The target is an HTH cro/C1-type domain-containing protein.

Target sequence: MSERLANSLKDERARLNLTQADLATLVGVSRKTINTVENEVFVPSALLALKLAAALGKPVEAVFRVEYG

Starting nanobody, numbered sequentially along the chain: DVQLVESGGGLVQPGGSLRLSCAASGRTSSLYAMGWFRQAPGKEREFIGAIYLRIGKPYYAVSEKGRFTISRDNSKNTLYLQMNSLRPEDTAVYYCAAQLPLSRPDREESYDYWGQGTLVTVSS

Here is the predicted structure of the unmutated complex.
Amino acid sequence: MSERLANSLKDERARLNLTQADLATLVGVSRKTINTVENEVFVPSALLALKLAAALGKPVEAVFRVEYG
Amino acid sequence: DVQLVESGGGLVQPGGSLRLSCAASGRTSSLYAMGWFRQAPGKEREFIGAIYLRIGKPYYAVSEKGRFTISRDNSKNTLYLQMNSLRPEDTAVYYCAAQLPLSRPDREESYDYWGQGTLVTVSS
Repeated sequence: MSERLANSLKDERARLNLTQADLATLVGVSRKTINTVENEVFVPSALLALKLAAALGKPVEAVFRVEYG
Repeated sequence: DVQLVESGGGLVQPGGSLRLSCAASGRTSSLYAMGWFRQAPGKEREFIGAIYLRIGKPYYAVSEKGRFTISRDNSKNTLYLQMNSLRPEDTAVYYCAAQLPLSRPDREESYDYWGQGTLVTVSS
């Protein structure tokens, strides 16, 4: 029924030994922003999603995906 | 622009240690990462590890077995590679590289600036 933007941020940043704070610093946002994106509270802009994927060394579609209810 | 100059290469016996330096000059304050690669004769260039400059945290290649350590000085203009327990298969030209835009640290195409390399020979 509803759609959401699922992500693998937690697993991908753990692979690189990065905390939420580390990833936030790398992409130039607050730790809270990373936390809310990771927990699907906040849907990031396309720019932020692309920057996150780049920092994680992955194409954006490998980090984020649309899921339906 | 950014200029990278490696030094510290040379001949070392098996089991020995060597510390490579990479001096960075120019517009270094906007760099995201600096890293070390090596290329043995007849082989592809191989990622060793990198440091995320904004957080100071090292990231090592999955294949790295803990013999090599990446660090930088307080000025953040010099990157080091400490190599211990050296073996003949570590013989290679060692390259320093720097990443301007944020990108994956373990791929050579992610690096915008490269040094000329310093030769390390591990031999009796």

Every structure and every verdict on binding here comes from prediction rather than measurement.

What does Y59A, which removes an aromatic ring from the binder's CDR2, do to the starting design?

Result: Predicted affinity stays about level. The binder cannot be placed reliably with either residue, so there are no contacts to compare. The starting design remains the baseline.

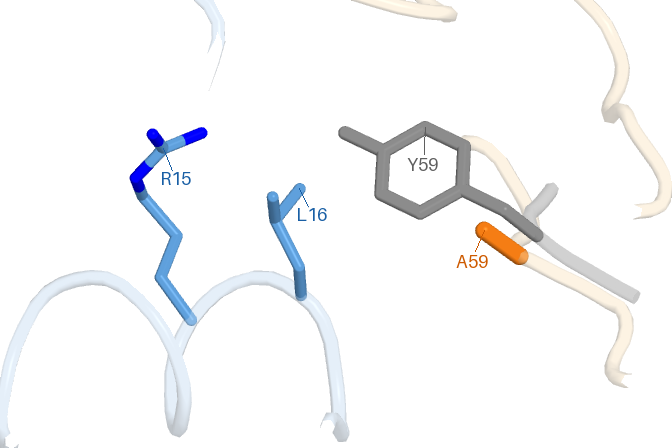
Y59A near target R15 and L16, with the old side chain in gray, the new one in orange and target residues in blue. Only one of the repeated predictions is pictured each time, with dashes for its possible hydrogen bonds; the text follows the consensus of the predictions, so the two can differ.

What if all three loops change together, with Y32F in CDR1, Y59H in CDR2 and L102T in CDR3?

Result: The predicted effect is neutral, and the baseline stands. A defined pose does emerge, with F32 against target L26 and A55, H59 against target L16, and T102 grazing target A54. These contacts do not explain the lack of a gain.

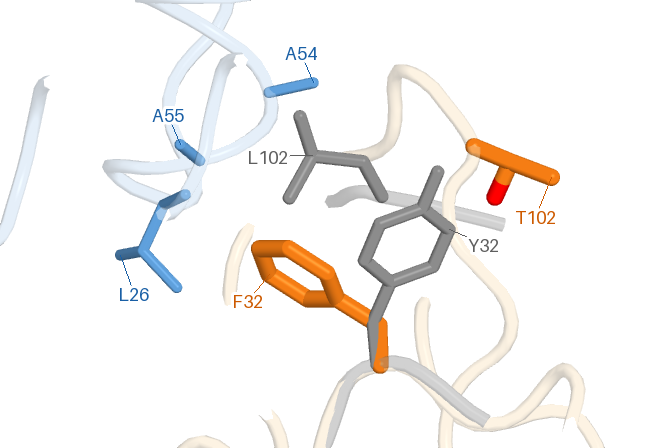
L102T and Y32F near target L26, A54 and A55, with the old binder laid onto the new pose.

How does the single CDR3 substitution P105F fare?

Result: It is predicted to improve binding and joins the baseline. The previously unsettled binder now docks with F105 against target L16 and G57. A flat, nonpolar ring plausibly suits this spot, since it can cover the leucine and lie close to the backbone at glycine. Removing proline may also free the loop.

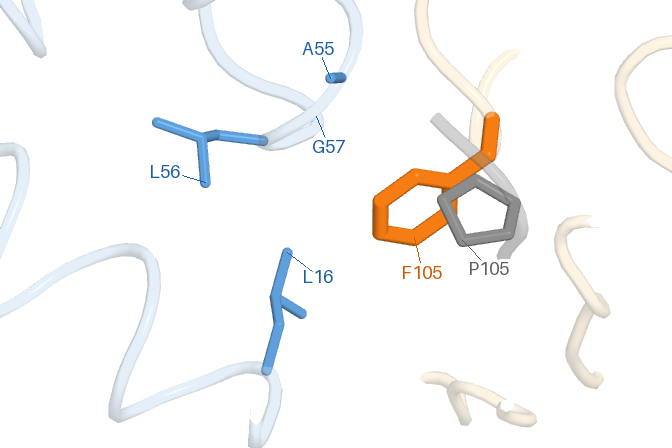
P105F beside target L16, A55, L56 and G57.

What happens when CDR2 takes Y52M, R54Y and I55H at once?

Result: Predicted affinity falls sharply. In the baseline, Y52 rests on target L26 and A55 and hydrogen bonds to the A55 backbone. I55 covers target D22, T25 and L26, while R54 only skims the last two. The new design has no dependable pose. Losing the tyrosine and putting a polar ring in place of isoleucine could both contribute.

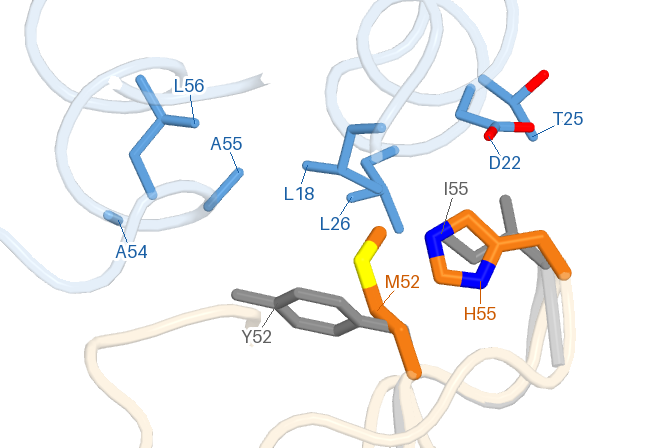
I55H and Y52M laid onto the earlier pose, near target residues including D22, T25, L26 and A55.

What about R54K alone, exchanging one positive side chain for another?

Result: Predicted binding hardly moves, and R54 stays. Arginine brushes target T25 and L26, whereas lysine brushes only T25. Elsewhere, binder L102 gains contact with target A54 and binder Y59 loses target L18. Position 54 appears peripheral enough to accept either residue.

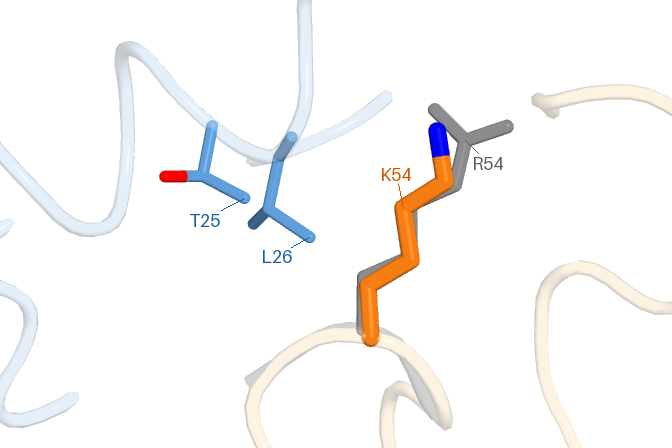
R54K next to target T25 and L26.

How does the binder respond to Y52V, a small branched residue in place of the CDR2 tyrosine?

Result: The predicted effect is strongly negative, and the binder loses its defined placement. Valine is hydrophobic, but it probably cannot span target L26 and A55 as the ring does, and it has no hydroxyl to offer the A55 backbone. This substitution isolates the importance of Y52, though it does not separate packing from hydrogen bonding.

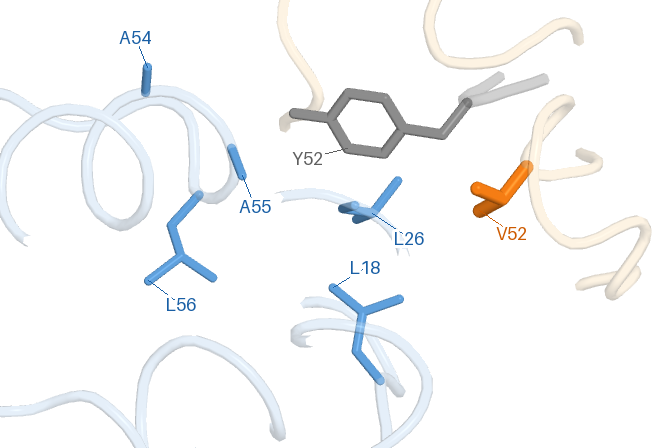
Y52V among target L18, L26, A54, A55 and L56.

Returning to position 59 in CDR2, what does Y59L do?

Result: Predicted affinity rises greatly, and this design becomes the baseline. Tyrosine contacts target L16 and L18. Leucine keeps only L16, while binder K57 gains packing against target D22. A compact hydrophobe may fit L16 better and let the loop settle. Alanine and histidine bring no such gain, perhaps because one is too short and the other too polar, although both designs also lack F105.

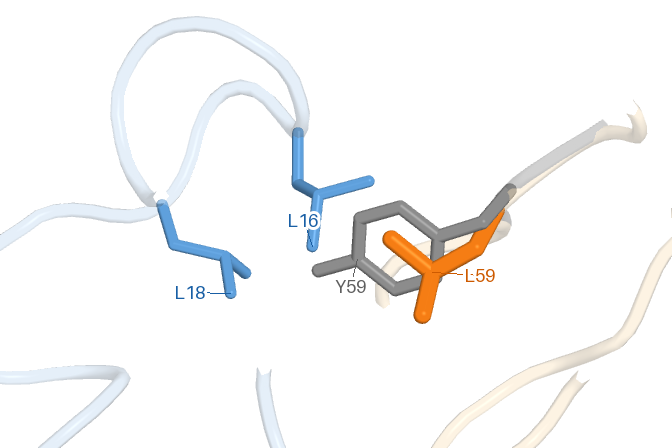
Y59L beside target L16 and L18.

What follows from combining Y32W in CDR1, L59I in CDR2 and S103I in CDR3?

Result: This design is a poorer predicted binder. W32 leans on target L26, which Y32 only grazes. I59 still meets target L16, and position 103 stays at the fringe of target A54. The contacts do not explain the decline, and no single substitution can be blamed.

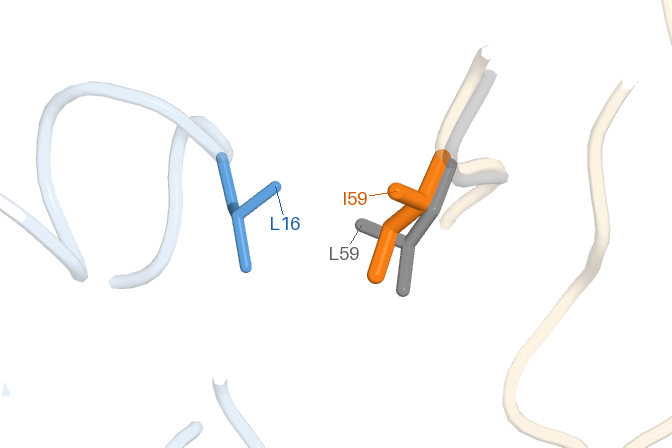
L59I against target L16.

What is the effect of E108T, which removes a negative charge from CDR3?

Result: Predicted affinity is essentially unchanged, and the substitution is not kept. Neither residue makes lasting contact with the target, which is consistent with a position outside the interface.

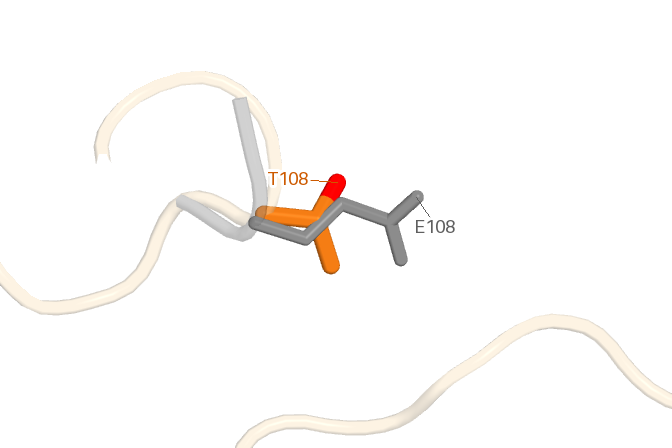
E108T, with no target residue close enough to be drawn.

How do K57Y in CDR2 and L102D and F105E in CDR3 act together?

Result: They are predicted to impair binding severely, leaving no reliable pose. Baseline K57 packs against target D22, forms a salt bridge with it, and hydrogen bonds to the backbone of target N17. Tyrosine cannot supply that charge. L102 lies on target K51 and A55, and F105 on target L16, L56 and G57. Burying carboxylates on these largely nonpolar surfaces is probably costly, so any of the three could contribute.

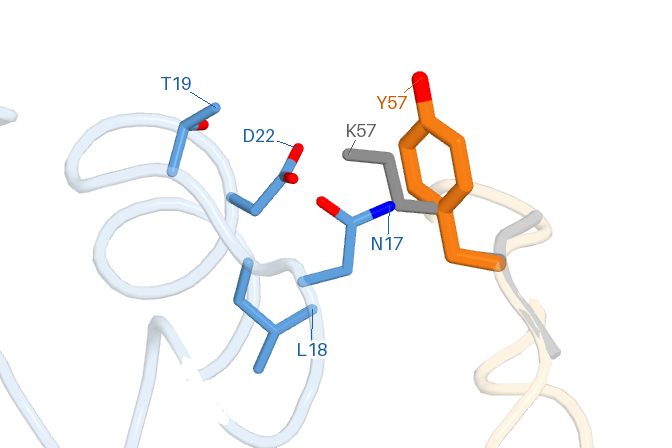
K57Y laid onto the earlier pose, near target N17, L18, T19 and D22.

What happens with Y52L in CDR2 plus R104K and F105Y in CDR3?

Result: The design is a far poorer predicted binder, with no trustworthy placement. Leucine gives up the ring that Y52 sets on target L26 and A55, along with its hydrogen bond. Given Y52V, that may be enough. However, R104 packs along target G57 and K58, and F105 against target L16, L56 and G57, so a shorter side chain at 104 or an added hydroxyl at 105 could also matter.

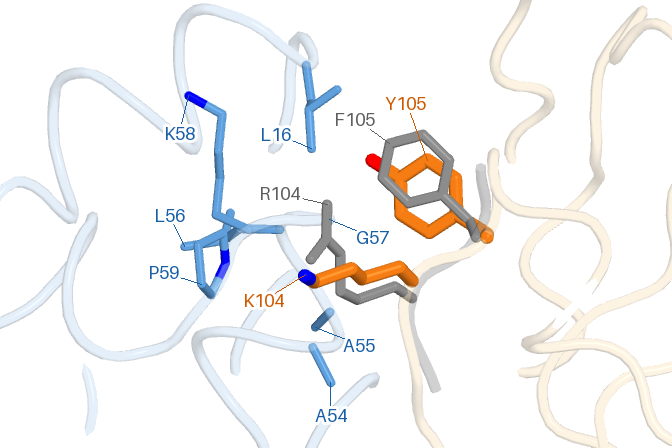
F105Y and R104K near target L16 and the stretch from A54 to P59.

Binder L102 sits beside target K51, so what does the acidic substitution L102E do?

Result: Predicted affinity falls. Leucine contacts both K51 and A55 of the target, while glutamate keeps only the K51 packing and forms no salt bridge. The site seems to favor nonpolar contact with the alanine and the lysine's carbon chain. A nearby opposite charge does not guarantee an ion pair.

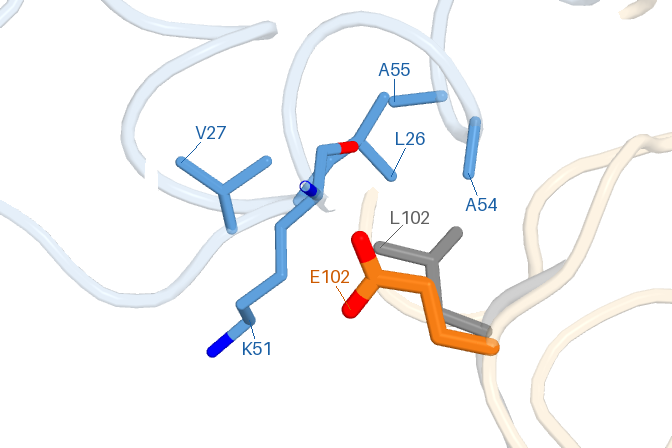
L102E among target L26, V27, K51, A54 and A55.

What comes of making S103R, D106E and E108T together in CDR3?

Result: The predicted effect is positive, and all three enter the baseline. The contacts offer little explanation. R103 grazes target A54 just as serine does, E106 loses the aspartate's faint touch on target G57, and position 108 still has no lasting partner. Loop shape or overall charge may be involved, but no one substitution can take the credit.

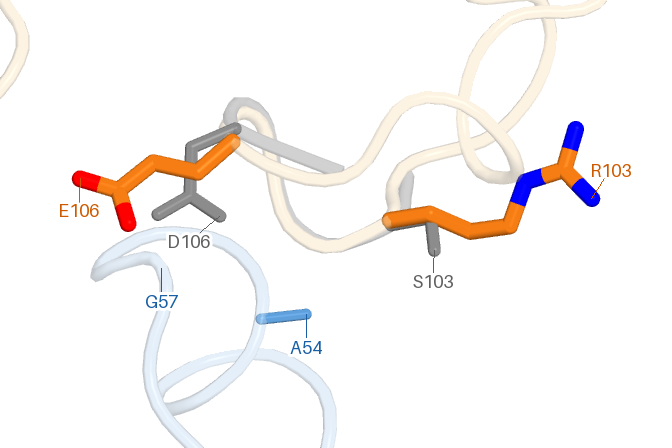
S103R and D106E near target A54 and G57.

What if R103S restores the serine, alongside A33I in CDR1 and P101V in CDR3?

Result: Predicted binding is about the same, so the baseline holds. Positions 33 and 101 make no persistent target contact before or after, and 103 still skims target A54. Binder Y52 trades packing on target A55 for L18, and R104 gains target P59. Meanwhile, Y32 loses its hydrogen bond to the target L26 backbone, and L102 loses target K51. These shifts may cancel, and R103 appears dispensable in this combination.

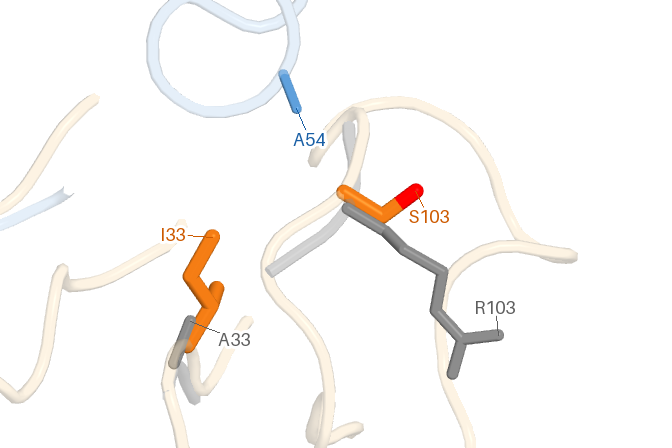
R103S and A33I, shown with target A54.

How does CDR3 take L102F, R104S and F105R?

Result: Predicted affinity drops steeply, and the pose becomes uncertain. In the baseline, L102 covers target K51, A54 and A55, R104 lies along target G57 and K58, and F105 meets target L16, L56 and G57. Phenylalanine may crowd the first site, serine may fall short of the second, and arginine brings charge to the nonpolar third. Their separate effects are unknown.

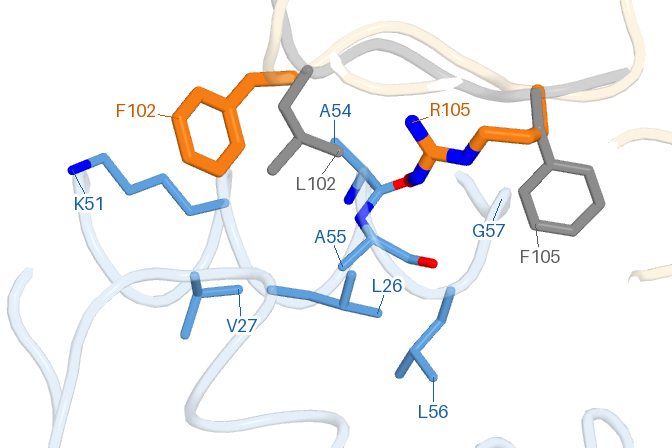
L102F and F105R near target residues including K51, A54, A55, L56 and G57.

What about aromatic rings at three positions, with R54Y and I55F in CDR2 and L102F in CDR3?

Result: The combination is predicted to impair binding greatly, and no clear docking remains. R54 has only glancing contact with target T25 and L26, but I55 fits against target D22, T25 and L26, and L102 against target K51, A54 and A55. These helical surfaces may accommodate aliphatic side chains more easily than rigid rings, although none of the three substitutions is tested alone.

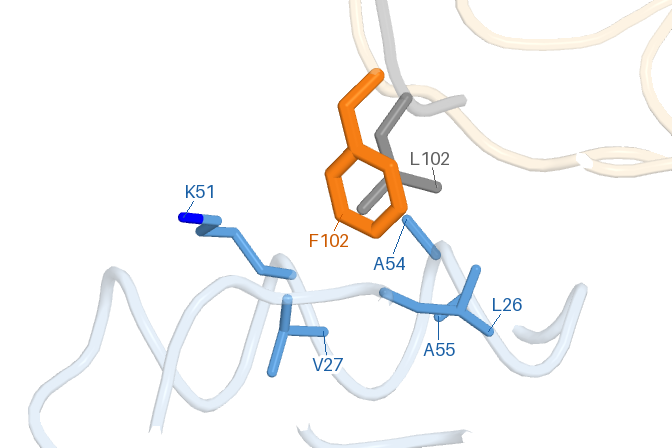
L102F among target L26, V27, K51, A54 and A55.

The best design overall carries Y59L, S103R, P105F, D106E and E108T. It is a far better predicted binder than the start, with moderate confidence in its modelled interface.

Final sequence: DVQLVESGGGLVQPGGSLRLSCAASGRTSSLYAMGWFRQAPGKEREFIGAIYLRIGKPLYAVSEKGRFTISRDNSKNTLYLQMNSLRPEDTAVYYCAAQLPLRRFERTESYDYWGQGTLVTVSS

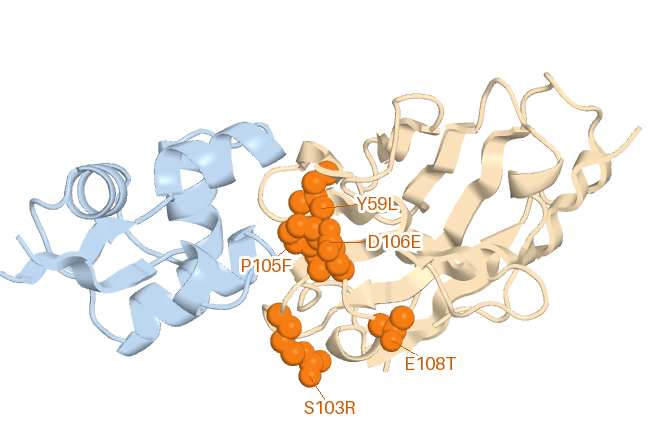
The whole final complex, with the target in pale blue, the binder in pale orange and side chains that differ from the start as orange spheres.

The predictions favor a binder that covers the target's nonpolar surface around L16, L26 and A55 to G57 with well-sized side chains. Single substitutions give the clearest support to four binder residues: tyrosine at 52, with its ring and its hydrogen bond to the target A55 backbone; leucine at 59 against target L16; leucine at 102 against target K51, A54 and A55; and phenylalanine at 105 over target L16, L56 and G57.

Around that core, I55 provides aliphatic packing on target D22, T25 and L26, and Y32 packs against target L26 and hydrogen bonds to its backbone. Positively charged K57 pairs with target D22 and bonds to the N17 backbone, while the long R104 lies along target G57 and K58. The case for these residues rests on contacts and combined substitutions, so it is less certain.

The predictions disfavor replacing Y52 with an aliphatic residue or putting an acid at 102. With less certainty, they also argue against charge at 105 and bulky rings at 55 or 102. Peripheral binder positions such as 103 and 108 appear to leave more room for variation.